An aspartate on one helix of the target, a DUF86 domain-containing protein from Bacteroidales, marks the site studied here. Two glutamates lie near it, with hydrophobic side chains and a short loop alongside. The binder was a nanobody of 124 residues. Everything said here about structures and binding comes from computational prediction, not measurement.

Target sequence: MKDDRPYIDHILQAITKIRKYTENLTREEFENDELIQDAVIRNIEIIGEATKNLSKEFRKIHSNVPWRAMSGMRDKLIHDYVGIDFDVVWETIKEDMPILEDALKDL

Starting nanobody: QVQLVESGGGLVQAGGSLTLSCVASGRTFRLYNMGWFRQAPGKEREFVAAIRGSGGRTNYADSVKGRFTISRDDAKNTVYLQMNSLKPEETAVYYCAAAFIMVHQMTPDTVNYWGQGTQVTVSS

Modelled complex:
Amino acid sequence: MKDDRPYIDHILQAITKIRKYTENLTREEFENDELIQDAVIRNIEIIGEATKNLSKEFRKIHSNVPWRAMSGMRDKLIHDYVGIDFDVVWETIKEDMPILEDALKDL
Amino acid sequence: QVQLVESGGGLVQAGGSLTLSCVASGRTFRLYNMGWFRQAPGKEREFVAAIRGSGGRTNYADSVKGRFTISRDDAKNTVYLQMNSLKPEETAVYYCAAAFIMVHQMTPDTVNYWGQGTQVTVSS
């Protein structure tokens, strides 16, 4: 019997790590720090994979959460070989993730 | 399920002003970027303005920059469009739109919920 709670916890932990890694950076500093970029991308992948493991019933009950966008986030943010859109990545981290984190904590 | 109900449309003289409102029902207004589109007869629905769920960052179509202002009141689940210096070509049905916060470009294909629209008629 699959329990959705561990996957929600993994998503929240990944969001916390992304926010911690970037909380004292400017956007310019983020764009010039490949190590932080790789760490953020890795945690974005964790969010996507954990979201894909959530049951369909759980996602339907909480349909106000953007599950599809969360599971597709890596592909949206990283297009082909050199297609990191730093504007979109930075906006996602700074604007969307705090709201998403708050919504997921209420689950 | 989010339901969007627009109000504030009507007839206005060219050069006049009008404020549109859109009240959202349903859960968690903060999870949505809100916007306005418009559709004139025989034309495709076109983007007018958007405001993000966090931070209040705004984006406008070039044709309305400096004349239109979008704002939101999260306590009232309401988004507003202040339209100043209206032109006859802005006669259209104006639609409220909601897209999830992770949508960075609001287009007809990325909008999750639409209102039923409110008519704005700008006379010469």

Numbering runs sequentially along each chain, without an antibody scheme. At the start, the nanobody's first binding loop, CDR1, lay against target Asn64, Ile99 and Ala103. CDR2 faced the acidic trio of Glu91, Glu95 and Asp96, and CDR3 stretched from target Pro66 to Val88. Each variant was made from, and compared with, the best design so far, called the baseline.

The thing to know about threonine 28 to serine, leucine 31 to threonine and glycine 53 to asparagine is that together they greatly weakened the predicted interaction. In CDR1, Thr28 had hydrogen-bonded to target Asn64, and Leu31 had rested on Asn64, Ile99 and Ala103. Gly53 of CDR2 had only grazed target Ile99. The variant could not be placed reliably, so lost hydrophobic packing is only a possible cause.

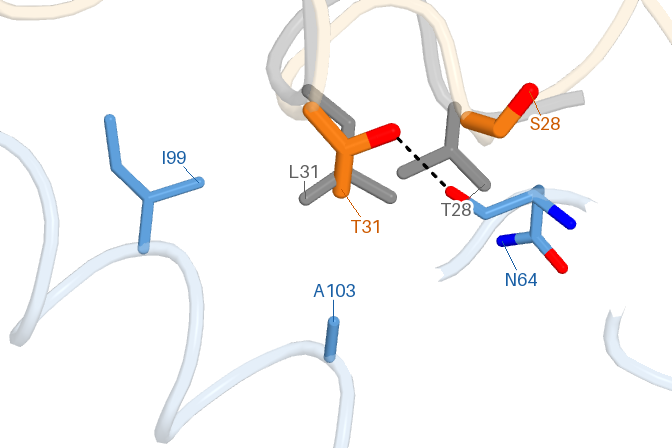
Leucine 31 to threonine and threonine 28 to serine near target Asn64, Ile99 and Ala103, with old side chains gray, new ones orange and target residues blue. Each close-up shows one of several predicted models, with close polar atoms joined by dashes; the text follows the consensus of the predictions, so the two can differ.

The binder bearing arginine 52 to glutamine and histidine 104 to glycine was predicted to engage the target far less tightly than the baseline. Arg52 of CDR2 had formed salt bridges with target Glu95 and Asp96, while His104 of CDR3 had hydrogen-bonded to Glu91 and Thr92. No dependable complex emerged, perhaps because glutamine lacks the charge and glycine the side chain for these bonds.

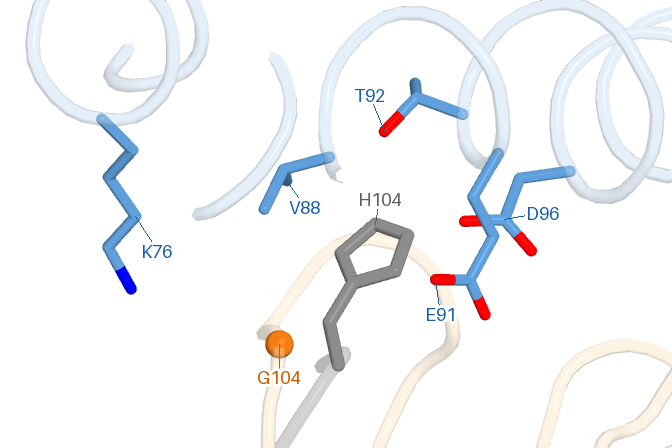
Histidine 104 to glycine near target Val88, Glu91, Thr92 and Asp96.

Arginine 30 to histidine, serine 54 to arginine and histidine 104 to glutamate: a much worse binder by prediction. Arg30 of CDR1 had leaned on target Ile99, and Ser54 of CDR2 had bonded to the backbone of Glu95. The new arrangement was uncertain, but a glutamate replacing binder His104 would probably be repelled by target Glu91.

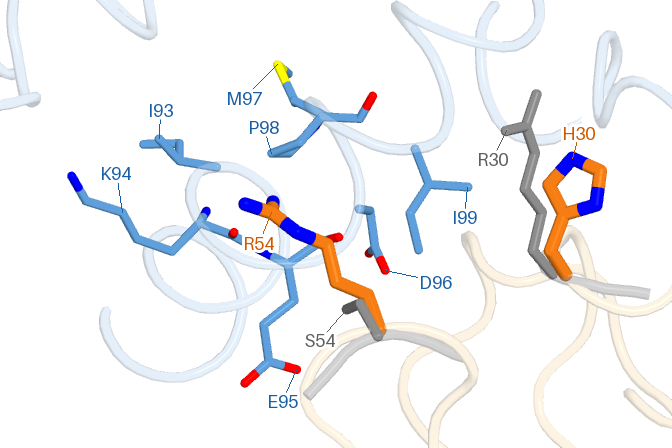
Serine 54 to arginine and arginine 30 to histidine, with the variant laid onto the earlier pose, near target Glu95 and Ile99.

In the variant with serine 54 to leucine and isoleucine 101 to alanine, the binder's predicted hold was far weaker. Ser54 and CDR3's Ile101 had both contacted target Ile99. Leucine cannot form a side-chain hydrogen bond and alanine offers little packing surface, but without a trustworthy structure either explanation remained a guess.

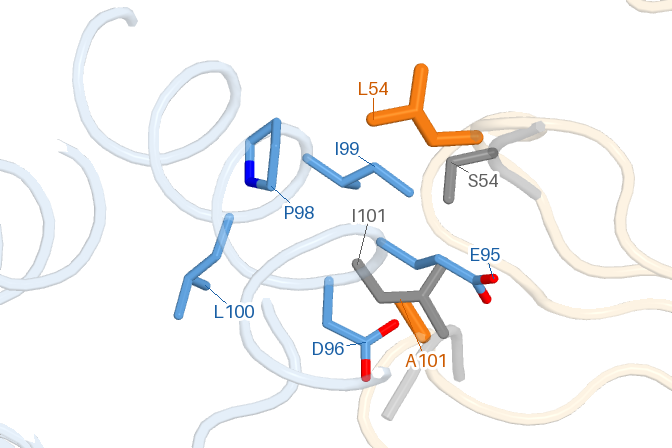
Serine 54 to leucine and isoleucine 101 to alanine near target Glu95, Asp96 and Ile99.

The thing to know about phenylalanine 100 to proline and methionine 102 to leucine, both in CDR3, is that they strengthened the predicted interaction. Pro100 kept phenylalanine's contact with target Pro66 but left Asn64. Leu102 stayed on target Ala69, Met70 and Asp96 but no longer reached Met73. Fewer contacts do not explain a gain, though less flexible residues may have steadied the loop. Both mutations entered the baseline.

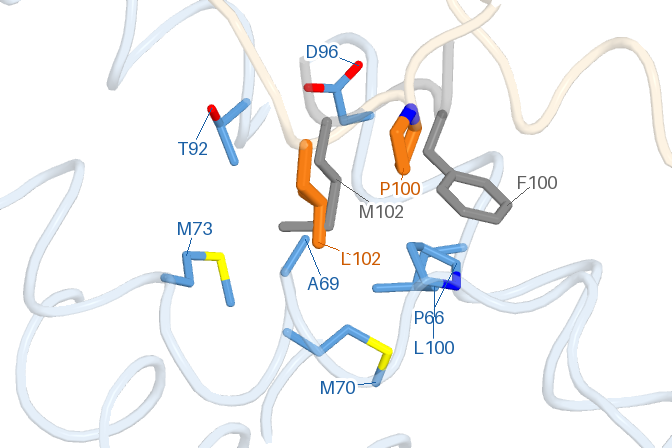
Methionine 102 to leucine and phenylalanine 100 to proline near target Pro66, Ala69, Met70 and Met73.

The binder bearing threonine 28 to asparagine, glycine 53 to serine and glycine 55 to serine was expected to engage the target more tightly than the baseline. Asn28 and Ser53 made only glancing contacts, like their predecessors. In CDR2, however, Ser55 hydrogen-bonded to target Glu95, where glycine had made no lasting contact. Binder Leu31 also gained target Val65 and Pro66, and Gln1 bonded to Ser63. Any of these could have helped, and all three mutations were carried forward.

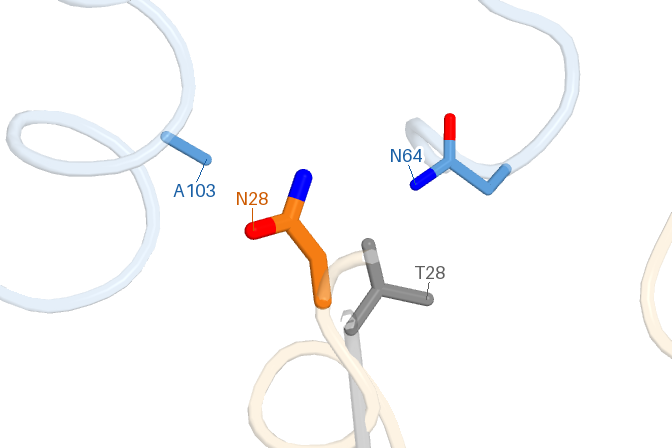
Threonine 28 to asparagine near target Asn64 and Ala103.

Arginine 27 to glycine, leucine 31 to isoleucine and isoleucine 101 to valine: a far poorer predicted binder. Position 27 of CDR1 lost its backbone hydrogen bond to target Asn64, while Val101 kept isoleucine's partners. Leu31 had nestled among target Val65, Pro66, Leu100 and Ala103, but Ile31 reached only Ile99. This suggested that shape mattered there as well as hydrophobicity.

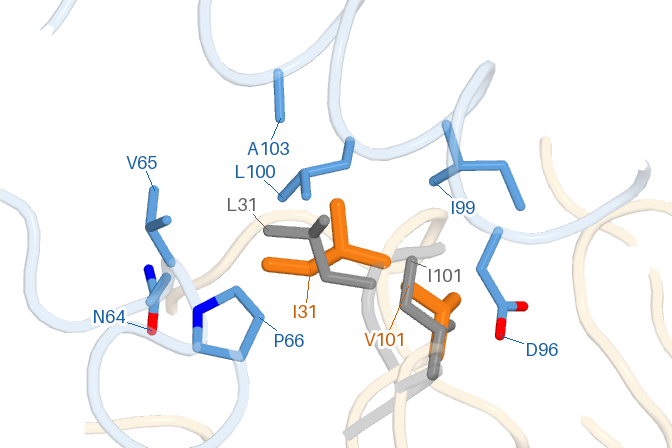
Leucine 31 to isoleucine and isoleucine 101 to valine near target Val65, Pro66, Ile99 and Leu100.

In the variant with arginine 30 to leucine, arginine 52 to tyrosine and proline 100 to glutamine, the modelled hold was weaker. Position 30 still just brushed target Ile99, and Gln100 added hydrogen bonds to the backbone of target Ser63, Asn64 and Val65. But Tyr52 made no stable contact, whereas arginine had paired with all three acidic residues. That loss plausibly outweighed the new bonds.

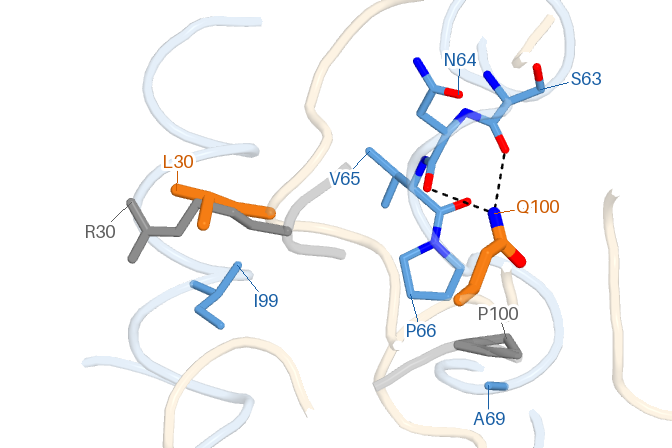
Proline 100 to glutamine and arginine 30 to leucine near target Ser63, Asn64, Val65 and Ile99.

The thing to know about leucine 31 to proline and tyrosine 32 to aspartate, both in CDR1, is that they sharply weakened the predicted interaction. The nanobody shifted on the target, and Pro31 kept none of leucine's packing. Tyr32 had lain against target Asn64 and bonded to its backbone, whereas Asp32 ended up near target Asp96, where like charges would repel.

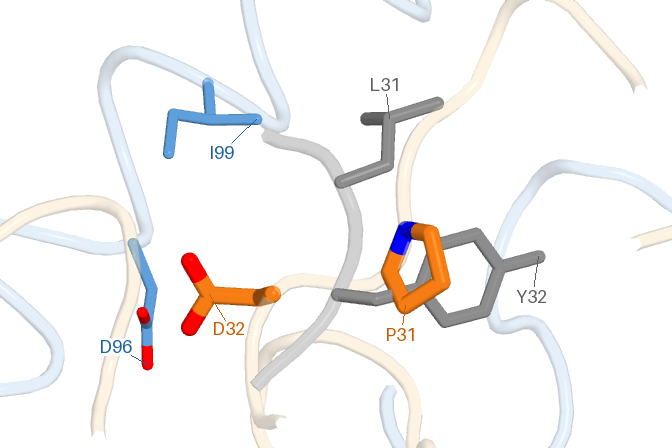
Leucine 31 to proline and tyrosine 32 to aspartate, with the old binder laid onto the new pose, near target Asp96 and Ile99.

The binder bearing asparagine 28 to glutamine and histidine 104 to leucine was predicted to engage the target less tightly than the baseline. Position 28 remained peripheral. Leu104 packed against target Lys76 and Val88 but could not replace histidine's hydrogen bonds to Glu91, Thr92 and Asp96. This part of the site appeared to need a polar partner.

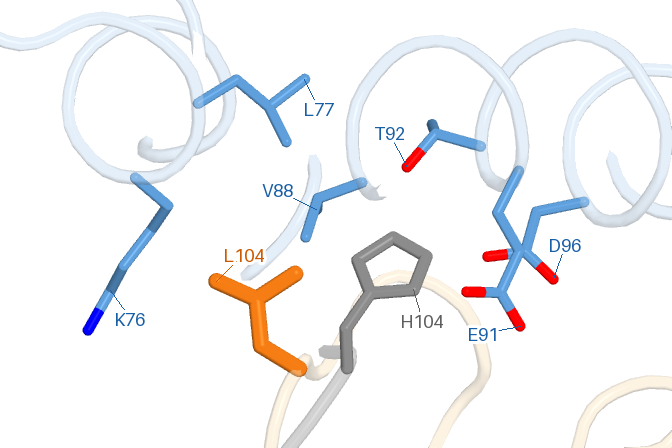
Histidine 104 to leucine near target Lys76, Val88, Glu91, Thr92 and Asp96.

Serine 53 to glutamate and proline 100 to asparagine: a much worse binder in the model. Glu53 pressed on target Ile99, which serine had scarcely met, and Asn100 retained target Pro66. These contacts did not explain the drop. Added negative charge near the acidic helix may have contributed, as may binder Leu31 losing target Pro66 and Leu100.

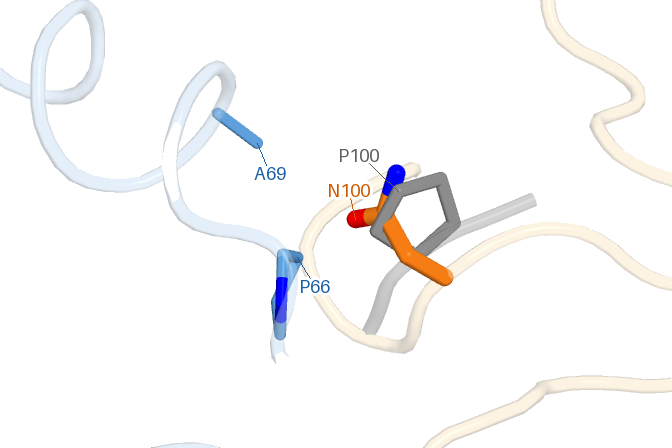
Proline 100 to asparagine near target Pro66 and Ala69.

In the variant with serine 54 to aspartate and valine 103 to isoleucine, the predicted hold was about unchanged. Asp54 kept target Ile99 but gave up Glu95. Ile103 of CDR3 made fuller contact with target Ala69, and binder Arg30 gained a salt bridge to target Asp102. Gains and losses may have cancelled, and the baseline stayed.

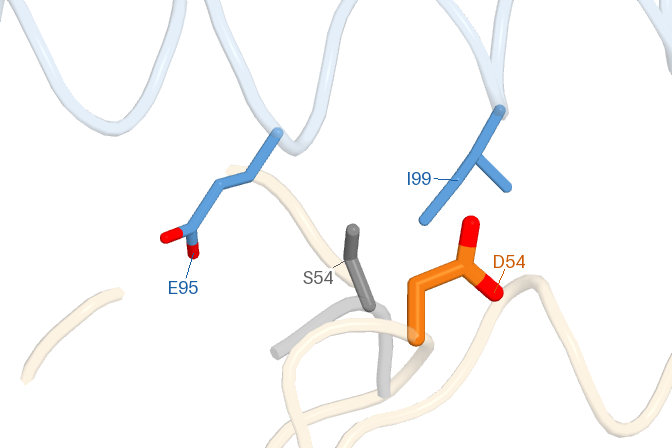
Serine 54 to aspartate near target Glu95 and Ile99.

The thing to know about arginine 27 to lysine and leucine 102 to phenylalanine is that they left the predicted interaction much as it was. Lys27 preserved the backbone bond to target Asn64. Phe102 added target Met73, Thr92 and Leu100 to leucine's contacts, but binder Arg52 and Ser55 lost their bonds to target Glu95. The ring evidently fitted without net benefit, and neither mutation was kept.

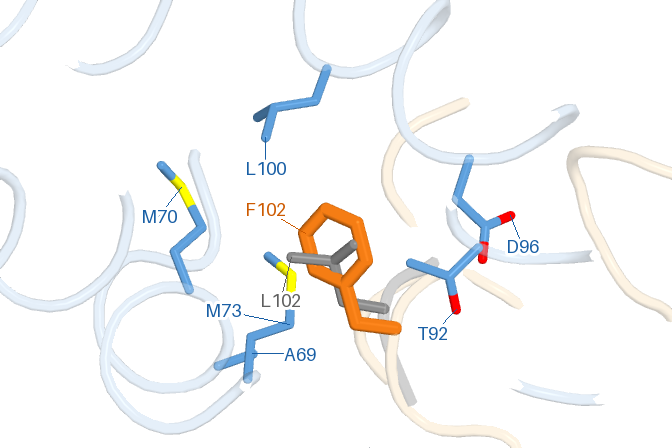
Leucine 102 to phenylalanine near target Ala69, Met70, Met73 and Leu100.

The binder bearing serine 53 to proline, serine 54 to glycine and leucine 102 to alanine was expected to engage the target far less tightly than the baseline. Pro53 settled against target Ile99, but Gly54 lost serine's contacts with Glu95 and Ile99. Ala102 kept only target Ala69, probably leaving the hydrophobic surface around Met70 poorly covered.

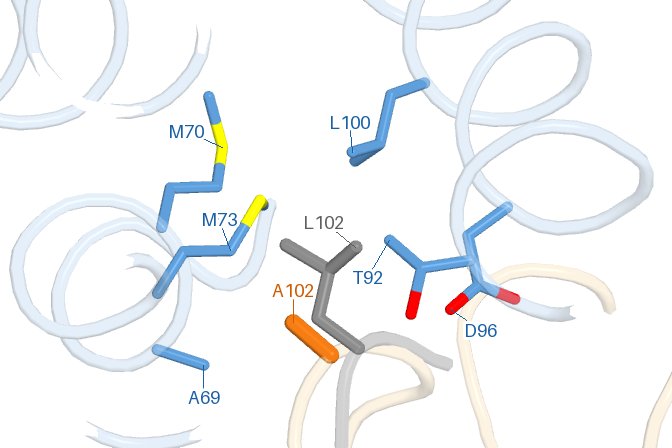
Leucine 102 to alanine near target Ala69, Met70 and Asp96.

Serine 53 to alanine and serine 54 to tyrosine: a far worse predicted binder. Ala53 still skimmed target Ile99, and Tyr54 met Glu95 and Ile99 as serine had. Elsewhere, binder His104 lost its hydrogen bond to target Glu91, and Leu31 left Val65. The bulky ring may have nudged the nanobody aside, though the local contacts showed no clear cause.

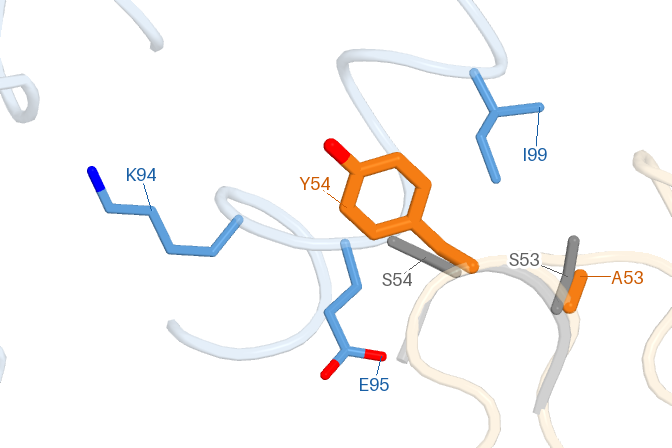
Serine 54 to tyrosine and serine 53 to alanine near target Lys94, Glu95 and Ile99.

In the variant with arginine 27 to leucine and leucine 102 to alanine, the computed hold was much weaker. Leu27 lost the backbone bond to target Asn64, and Ala102 exchanged leucine's packing for faint contact with target Ala69, Met73 and Asp96. Alanine again looked too small, although it was never tested alone.

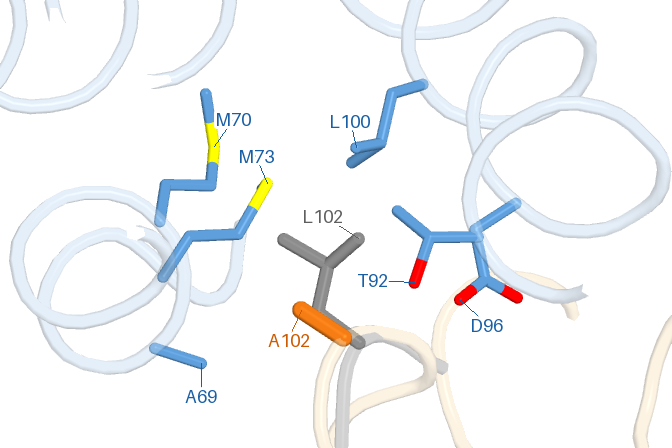
Leucine 102 to alanine beside target Ala69, Met73 and Asp96.

The thing to know about leucine 31 to threonine and serine 54 to arginine is that they greatly weakened the predicted interaction. Thr31 traded leucine's hydrophobic contacts for a hydrogen bond to the backbone of target Asn64, which binder Tyr32 no longer held. Arg54 bonded to the backbone of target Lys94 but approached the like charge of target Arg19. The new bonds seemed poor compensation.

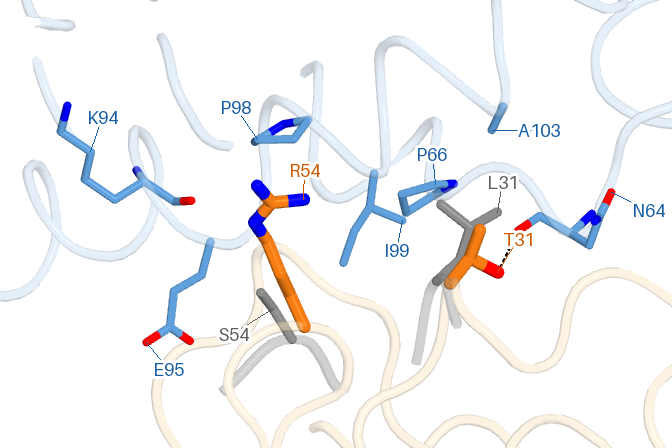
Leucine 31 to threonine and serine 54 to arginine near target Asn64, Pro66, Lys94 and Glu95.

The binder bearing arginine 52 to glutamine, serine 54 to glutamine and leucine 102 to isoleucine was predicted to engage the target less tightly than the baseline. Gln54 and Ile102 kept their predecessors' partners. Gln52 offered only a hydrogen bond to target Glu91 in place of arginine's salt bridges, making the lost charge the likeliest cause.

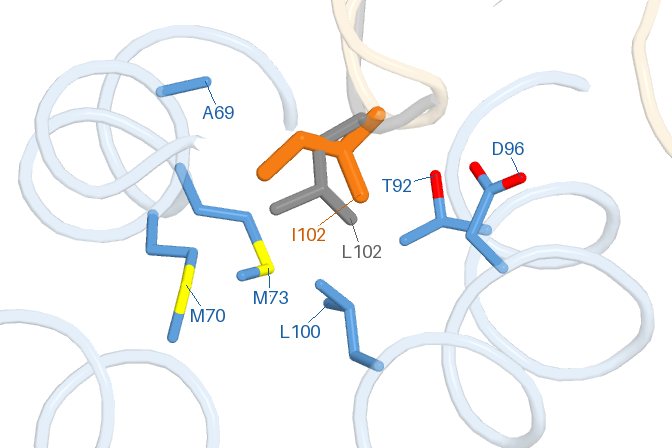
Leucine 102 to isoleucine near target Ala69, Met70 and Asp96.

Tyrosine 32 to glutamate, serine 55 to glycine and leucine 102 to lysine: a much worse binder by prediction. The mutations removed side chains that had engaged target Asn64, Glu95 and the Met70 patch, respectively. No credible complex was obtained, though a charged lysine would be expected to suit that largely hydrophobic patch poorly.

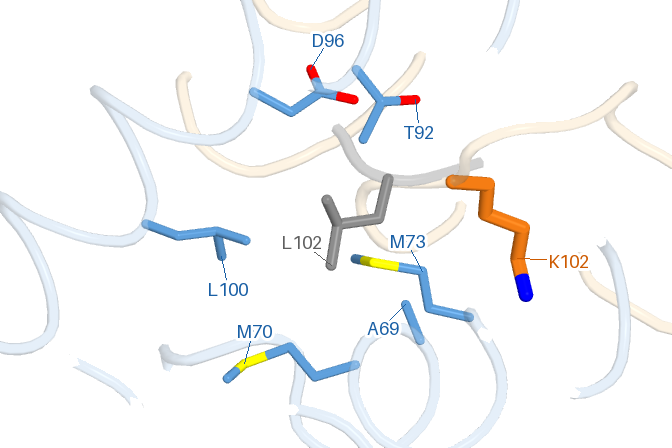
Leucine 102 to lysine near target Ala69, Met70, Met73 and Asp96.

The best design overall combined phenylalanine 100 to proline and methionine 102 to leucine with threonine 28 to asparagine, glycine 53 to serine and glycine 55 to serine. It was predicted to bind far better than the starting nanobody, and its interface was modelled with confidence.

Final nanobody: QVQLVESGGGLVQAGGSLTLSCVASGRNFRLYNMGWFRQAPGKEREFVAAIRSSSGRTNYADSVKGRFTISRDDAKNTVYLQMNSLKPEETAVYYCAAAPILVHQMTPDTVNYWGQGTQVTVSS

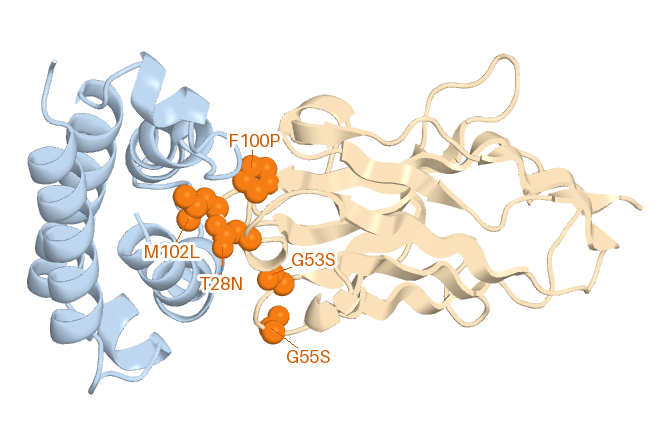
The whole final complex, with the target pale blue, the binder pale orange and side chains that differ from the start as orange spheres.

Because mutations always came in groups, the preferences at single positions are inferences. Against target Glu91, Glu95 and Asp96, the predictions favored positive charge and hydrogen bonds, supplied by binder Arg52, Arg57, His104 and Ser55. On the hydrophobic surfaces they favored leucine at binder position 31, isoleucine at 101, and leucine or phenylalanine at 102. Along the target's loop they favored binder Pro100 against Pro66, and Tyr32 with arginine or lysine at 27 beside Asn64.

The predictions argued against neutralizing binder Arg52, replacing His104 or Leu31, making position 32 acidic, and putting alanine or lysine at 102. At position 54 they favored a small polar side chain, serine or aspartate, over glycine or anything bulky.